# Sequence edits in a minibinder against ribosomal protein uL23

The target was the large ribosomal subunit protein uL23 from Candidatus Paceibacterota.

Target sequence: MQTFAITKPVVTEKTYRLASSQNAYTFEVSTNVTKNQIKQAIEEIFSVTVVAVRTLMYQSRSKRVGKKRLLSQKTKKKRAVVTLKSGDSIDLFNLSSKEKSA

Starting binder sequence: SMGEELRRHFEEALRDSTKAELLATLKLPVHMIAKVYGVSLRALQRAARAVWREIERRGLSHDEMIREILRFLREAIRRAEQ

Computed backbone of the complex, before any changes:
Amino acid sequence: MQTFAITKPVVTEKTYRLASSQNAYTFEVSTNVTKNQIKQAIEEIFSVTVVAVRTLMYQSRSKRVGKKRLLSQKTKKKRAVVTLKSGDSIDLFNLSSKEKSA
Amino acid sequence: SMGEELRRHFEEALRDSTKAELLATLKLPVHMIAKVYGVSLRALQRAARAVWREIERRGLSHDEMIREILRFLREAIRRAEQ
């Protein structure tokens, strides 16, 4: 029952396009989670069926601690592109403003 | 506790979100709260939309938006735990 695998959605023009054209949603996820854990988390949170999960590691510029820092941090982040079964969708922003079922 | 873990999780996500991502980062927690506590998703979504409309109407700064979203999520958790 671990649902903390999913950190937040990633919203850019490209990720919005993937959602609308390929039913594929992009999330930032914990670096330590597997594709199966991501699949299970998304299916549980949104009550959908996931047919594919792709992951990508990337480097995010992390902040220093405090205002004047003795050290700077680089943070690796993990992004998942989650493809849903036909007929399923996830309503995270503009996608639900128009409820048009098949 | 579960409620405190959820609040911490949501706060970290919100503070790491761009302005363009804040609406989506409000909606994801709404789904999580509804699933974890078994409360009405539709009622939470309606409340979340009202909060978002107010944020947009007032033209809040990015930090103010985060505070208002987190205030809403904390209250939703508190009510769901009752």

Binding was never measured, and all structures and outcomes described here are computational predictions.

## Round 1: L6R/A13K

In binder helix 1, L6 originally rested against target F4, and A13 against target T7. Given L6R/A13K, the binder was predicted to bind far more weakly, so the starting design remained the parent sequence. The variant could not be placed reliably on the target. Long, charged side chains may have suited these packing sites poorly, but neither edit was isolated.

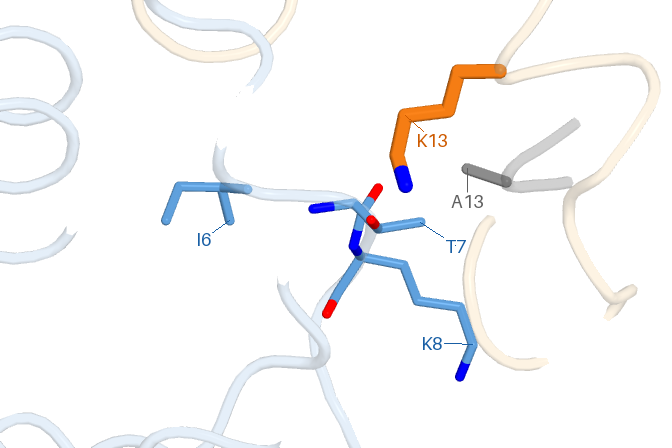
Binder edit A13K, overlaid on the parent pose near target I6, T7 and K8, with the old side chain gray, the new one orange and target residues blue. Each close-up shows one of several predicted models, with close polar atoms joined by dashes; the description keeps to bonds found in a majority of the models.

## Round 2: K27R/K35D

In binder helix 2, K27 formed a salt bridge with target D91, touched L92 and hydrogen-bonded to the F93 backbone. Binder K35 lay against target E44 and hydrogen-bonded to S47. In the model, K27R/K35D appeared to weaken binding and was not kept. Binder R27 retained the salt bridge, whereas D35 lost the S47 bond and put a negative charge beside target E44, making repulsion a plausible cause.

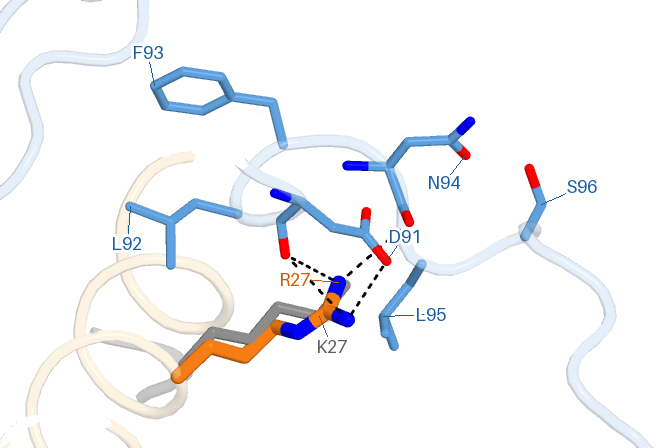
Binder edit K27R beside target residues D91 to S96.

## Round 3: A13H/K35N

The edits replaced binder A13, next to target T7, and binder K35, next to target E44 and S47. The change sharply decreased predicted affinity and was discarded. Binder H13 still touched T7, while N35 bonded to the target E44 backbone and no longer to S47. Extra bulk at position 13 or the missing lysine charge could have been responsible.

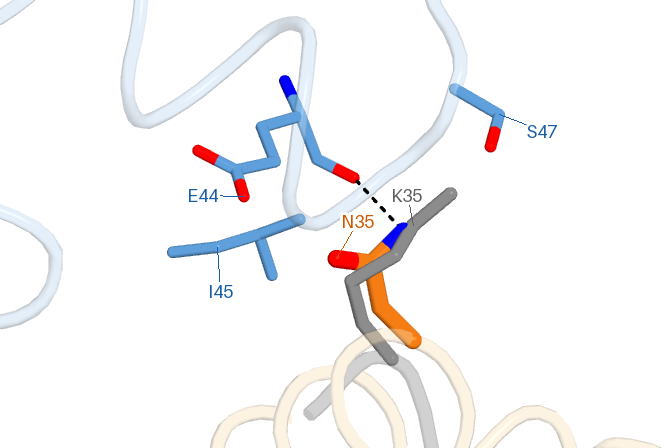
Binder edit K35N with target E44, I45 and S47.

## Round 4: H9F/A13G

Binder H9 leaned on target F4 and hydrogen-bonded to the I6 backbone, while binder A13 met target T7. Against the parent sequence, H9F/A13G lost heavily on computed affinity. Binder F9 contacted target I6 and T7 without the hydrogen bond, and G13 only grazed the surface. Glycine may also have destabilized the helix.

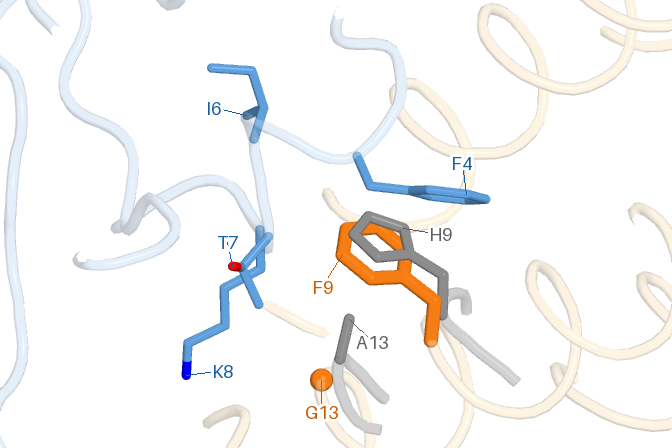
Binder edits H9F/A13G with target F4, I6, T7 and K8.

## Round 5: H9F/A24V

Binder H9, the partner of target F4 and I6, was edited along with A24, which nestled among target P9, L92 and F93. With H9F/A24V, the binder was expected to bind much less well, and the parent sequence stood. No dependable binding geometry emerged. Branched valine may have crowded a site sized for alanine, although its effect was not separated from that of H9F.

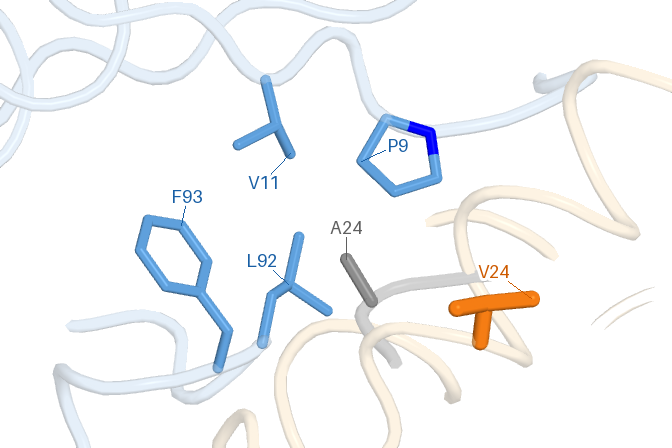
Binder edit A24V, superimposed on the parent pose among target P9, V11, L92 and F93.

## Round 6: H9Q/K27L

Both original binder residues made polar contacts, H9 with the target I6 backbone and K27 with target D91 and the F93 backbone. H9Q/K27L left modelled binding about the same and was not adopted. Binder Q9 preserved both the F4 contact and the I6 bond, suggesting that an amide could stand in for histidine. Binder L27 touched only target L92, so the salt bridge seemed dispensable.

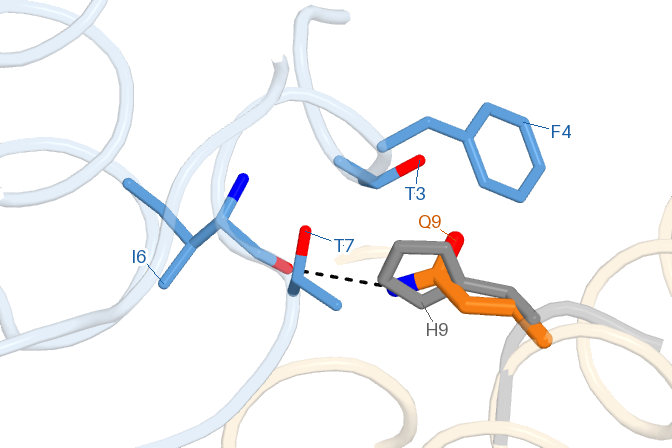
Binder edit H9Q near target T3, F4, I6 and T7.

## Round 7: H9F/I77V

Binder H9 engaged target F4 and I6, whereas I77, in binder helix 4, had no persistent target contact. The change greatly lowered predicted affinity and was dropped. Binder F9 touched target F4 and T7 without bonding to I6, V77 stayed off the interface, and binder E21 lost its bond to the target V11 backbone. The missing hydrogen bonds may have mattered, though V77 could also have affected the fold.

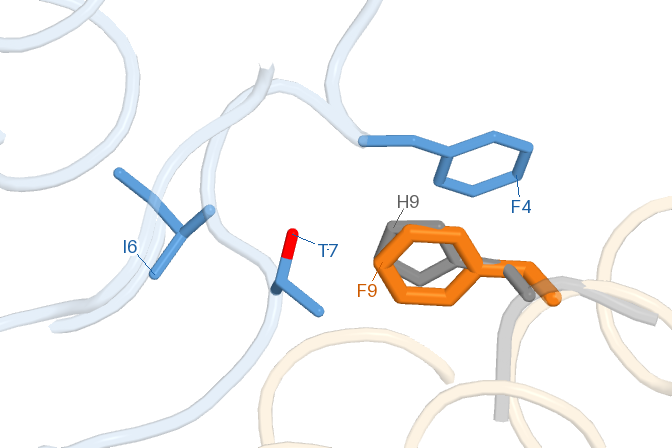
Binder edit H9F with target F4, I6 and T7.

## Round 8: E21L/L23I

Binder E21 formed a salt bridge with target K8, lay against V10 and V11, and hydrogen-bonded to the V11 backbone. Binder L23 only brushed target L92 and F93. The variant fell far behind the parent sequence in predicted affinity. Its placement was uncertain, but leucine can make neither of glutamate's polar interactions, so E21L seemed the likelier cause.

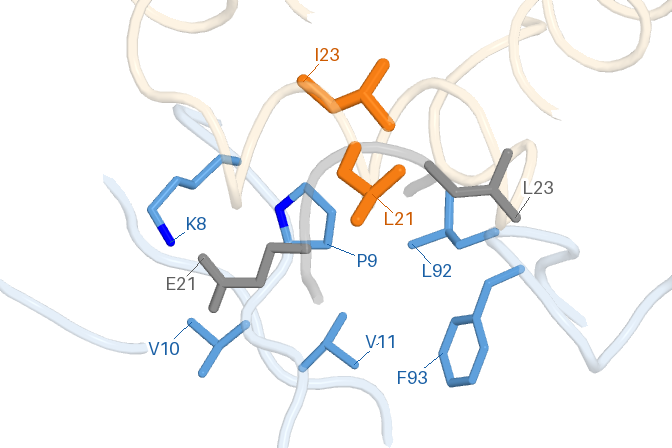
Binder edits E21L/L23I, overlaid on the parent pose near target K8 to V11, L92 and F93.

## Round 9: H9W/L23V

Binder H9 contacted target F4 and I6, and binder L23 sat at the fringe of target L92 and F93. Given H9W/L23V, the binder was predicted to bind far worse, and neither edit was retained. Binder W9 kept the I6 backbone bond and reached target T7, while V23 met target F93, N94 and L95. Binder L28 lost touch with target K8, but the contacts did not readily explain so large a decline.

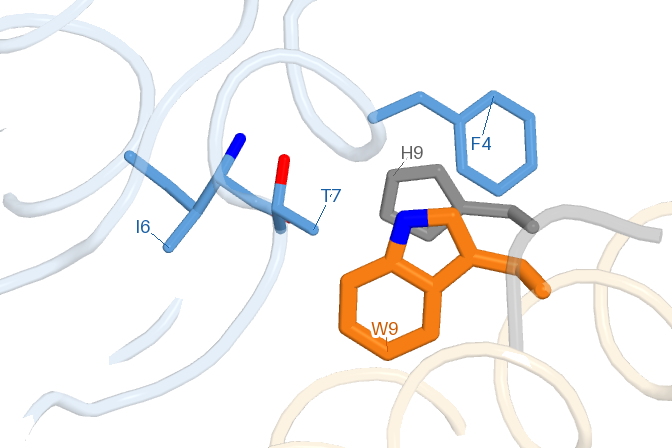
Binder edit H9W with target F4, I6 and T7.

## Round 10: A13P/T25Y

Binder A13 adjoined target T7, and T25, in binder helix 2, made glancing contact with target K8 and P9. In the model, A13P/T25Y left the binder much poorer at binding and was set aside. Binder P13 contacted K8 in place of T7, and Y25 settled against K8 and P9. Proline may have distorted helix 1, although the bulky tyrosine could have contributed.

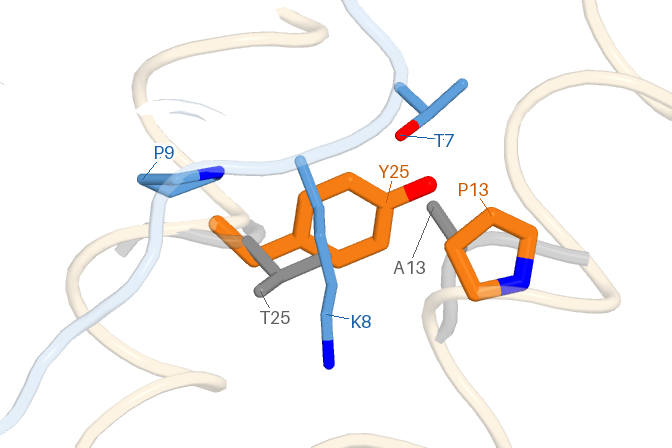
Binder edits A13P/T25Y with target T7, K8 and P9.

## Round 11: L6V/D16E

Binder L6 touched target F4. Binder D16 rested on target K8 and formed a salt bridge with K77, close to the like-charged E28. The change reduced computed affinity substantially and was rejected. Binder V6 still met F4, and E16 kept both charge interactions but lost the K8 contact. Valine's lower helix propensity or glutamate's extra length might have impaired the fit.

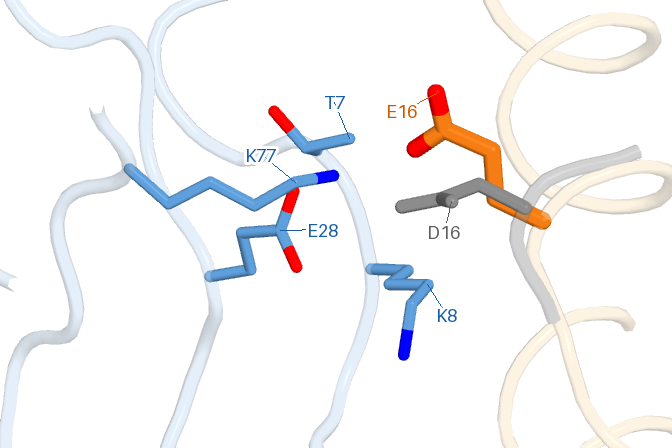
Binder edit D16E with target T7, K8, E28 and K77.

## Round 12: E5V/A13K

Binder E5 lay against target F4, and binder A13 against target T7. Compared with the parent sequence, E5V/A13K lost by a wide margin on predicted affinity. Both contacts persisted, and binder K13 gained a salt bridge with target E28, but binder H9 lost its bond to target I6. A long side chain at position 13 may have disturbed its neighbours more than the new ion pair could offset.

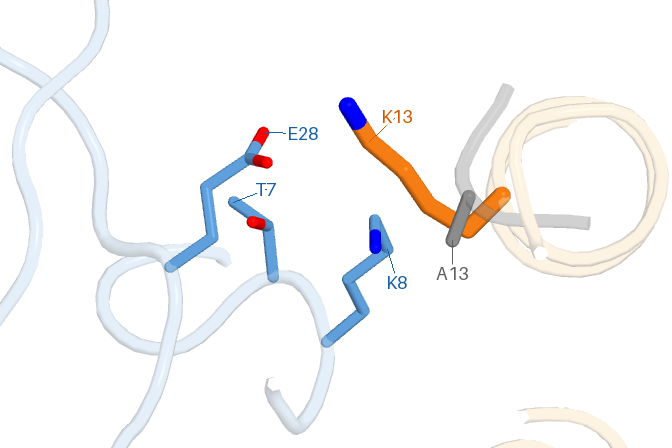
Binder edit A13K with target T7, K8 and E28.

## Round 13: L6Y/K35V

The edits replaced binder L6, on target F4, and binder K35, beside target E44 and S47. With L6Y/K35V, binding was expected to be far weaker, so the parent sequence was unchanged. The model gave no trustworthy arrangement of the complex. Valine's inability to replace lysine's charge and hydrogen bond was one possible cause, and tyrosine's size another.

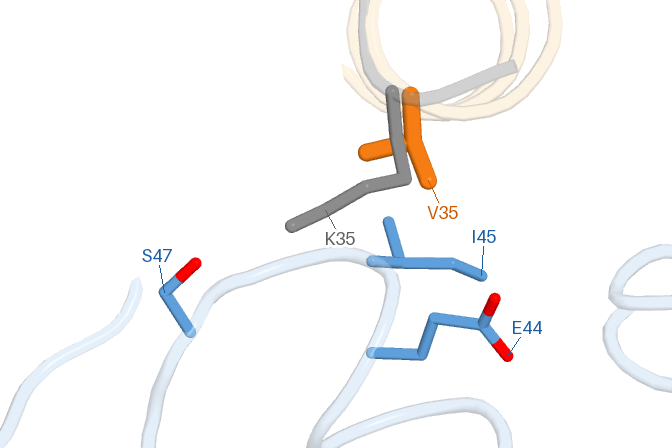
Binder edit K35V with target E44, I45 and S47.

## Round 14: L28M/V36I

In binder helix 2, L28 contacted target K8, P9 and F46, while V36 scarcely reached target T3. In the model, L28M/V36I appeared to improve binding, and the variant became the parent sequence. Binder M28 lay among target I6, P9, F27 and F46, and I36 remained peripheral. Flexible methionine may have fitted this hydrophobic patch more closely, but the edits were not tested separately.

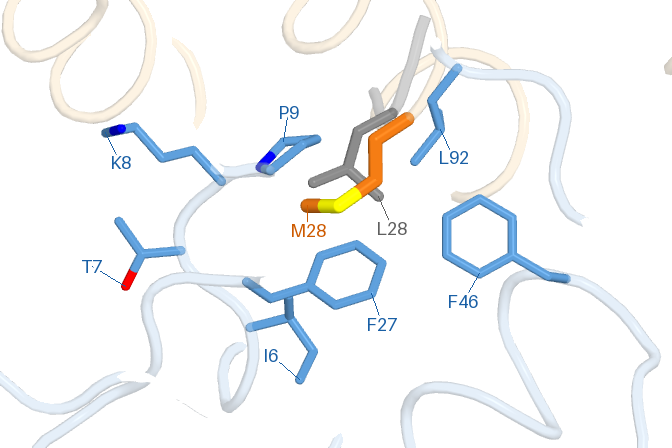
Binder edit L28M among target residues including I6, P9, F27 and F46.

## Round 15: H9F/P29Y

Binder H9 still touched target F4 and bonded to the I6 backbone, while P29, in binder helix 2, made no lasting target contact. The change increased predicted affinity, and both edits entered the parent sequence. Binder F9 rested on target F4 and T7, and Y29 hydrogen-bonded to the T7 backbone. Since H9F had previously accompanied large losses, P29Y was the likelier contributor, perhaps by supplying a new backbone bond and removing a helical proline.

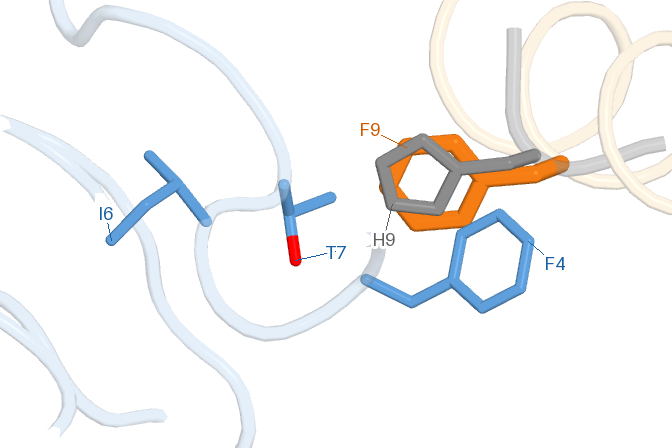
Binder edit H9F beside target F4, I6 and T7.

## Round 16: K27T/M28L

In the new parent sequence, binder K27 paired with target D91, touched L92 and hydrogen-bonded to N94. Binder M28 contacted target I6, K8, P9, F27 and F46. K27T/M28L roughly tied with the parent sequence on computed affinity and was not carried forward. Binder T27 bonded to the target L92 backbone, and L28 exchanged target F27 for I45. Neither the salt bridge nor methionine appeared essential.

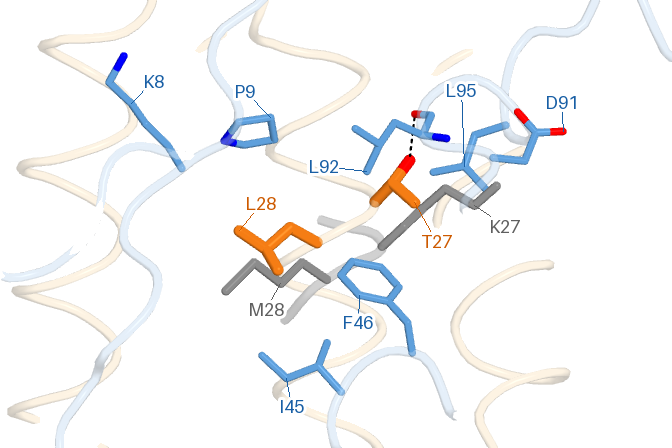
Binder edits K27T/M28L near target P9, I45, F46, D91 and L92.

## Round 17: F9H/M28L

These edits reverted binder F9, on target F4 and T7, and binder M28, in the patch around target P9 and F46. Given F9H/M28L, the binder was predicted to bind about equally well, and the parent sequence was retained. Binder H9 bonded to the target F4 and I6 backbones, and L28 still occupied the patch. This variant differed from the start only by P29Y/V36I, suggesting that this pair could sustain the predicted gain.

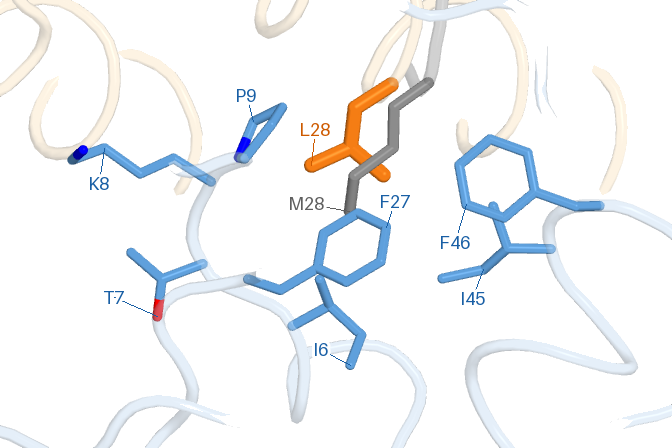
Binder edit M28L near target I6, P9, F27, I45 and F46.

## Round 18: L6Y/W52F

Binder L6 met target F4, whereas W52, in binder helix 3, had no consistent target contact. L6Y/W52F left modelled binding weaker and was not kept. Binder Y6 touched target T3 as well as F4, and F52 stayed off the interface. These contacts did not account for the decline, which might have reflected altered packing within the binder.

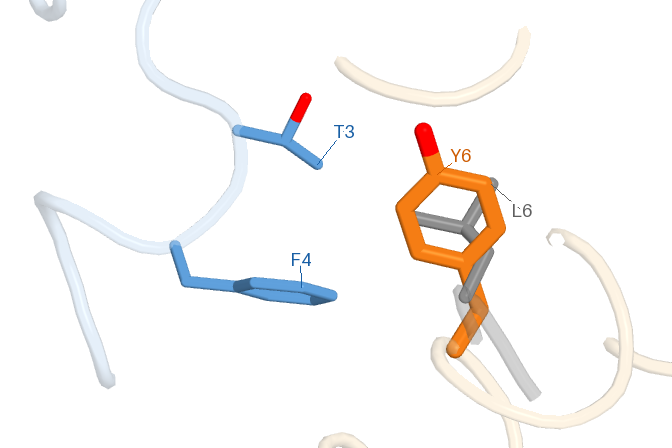
Binder edit L6Y with target T3 and F4.

## Final design and target preferences

The best design carried H9F/L28M/P29Y/V36I and was predicted to bind far better than the start, with a confidently modelled interface.

Final binder sequence: SMGEELRRFFEEALRDSTKAELLATLKMYVHMIAKIYGVSLRALQRAARAVWREIERRGLSHDEMIREILRFLREAIRRAEQ

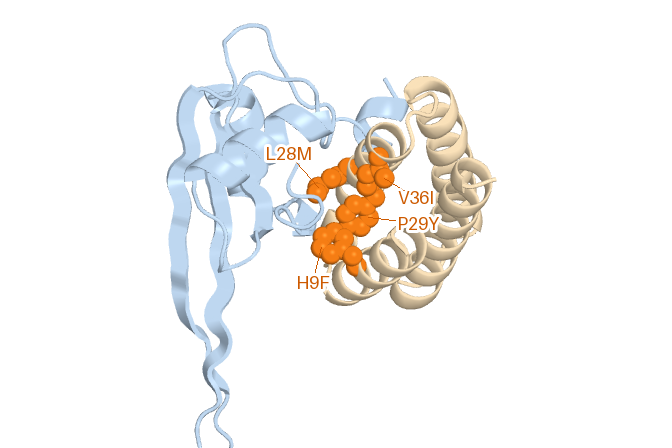
The final complex, with the target pale blue, the binder pale orange and side chains that differ from the start as orange spheres.

The predictions favored an interface built on binder helices 1 and 2. Its nonpolar centre placed binder A24 against target P9 and L92, methionine or leucine at position 28 against target I6, P9 and F46, binder H31 against target F46, and binder M32 against target T3 and I45. Binder E5, L6 and residue 9 gathered around target F4.

A hydrogen bond to the target backbone at I6 or T7 also seemed favored, whether from histidine or glutamine at binder position 9 or from tyrosine at 29. Phenylalanine at 9 fared well only in designs containing Y29. Around this centre, the preferred designs paired binder E21 with target K8 and V11, binder D16 with target K77, and binder K35 with target E44 and S47. Binder position 27 tolerated leucine or threonine.

The predictions argued against replacing binder L6, A13, E21 or K35, and against tryptophan at 9, glutamate at 16 or valine at 24, even when new contacts appeared. Because edits came in pairs, these preferences for individual positions remain inferences.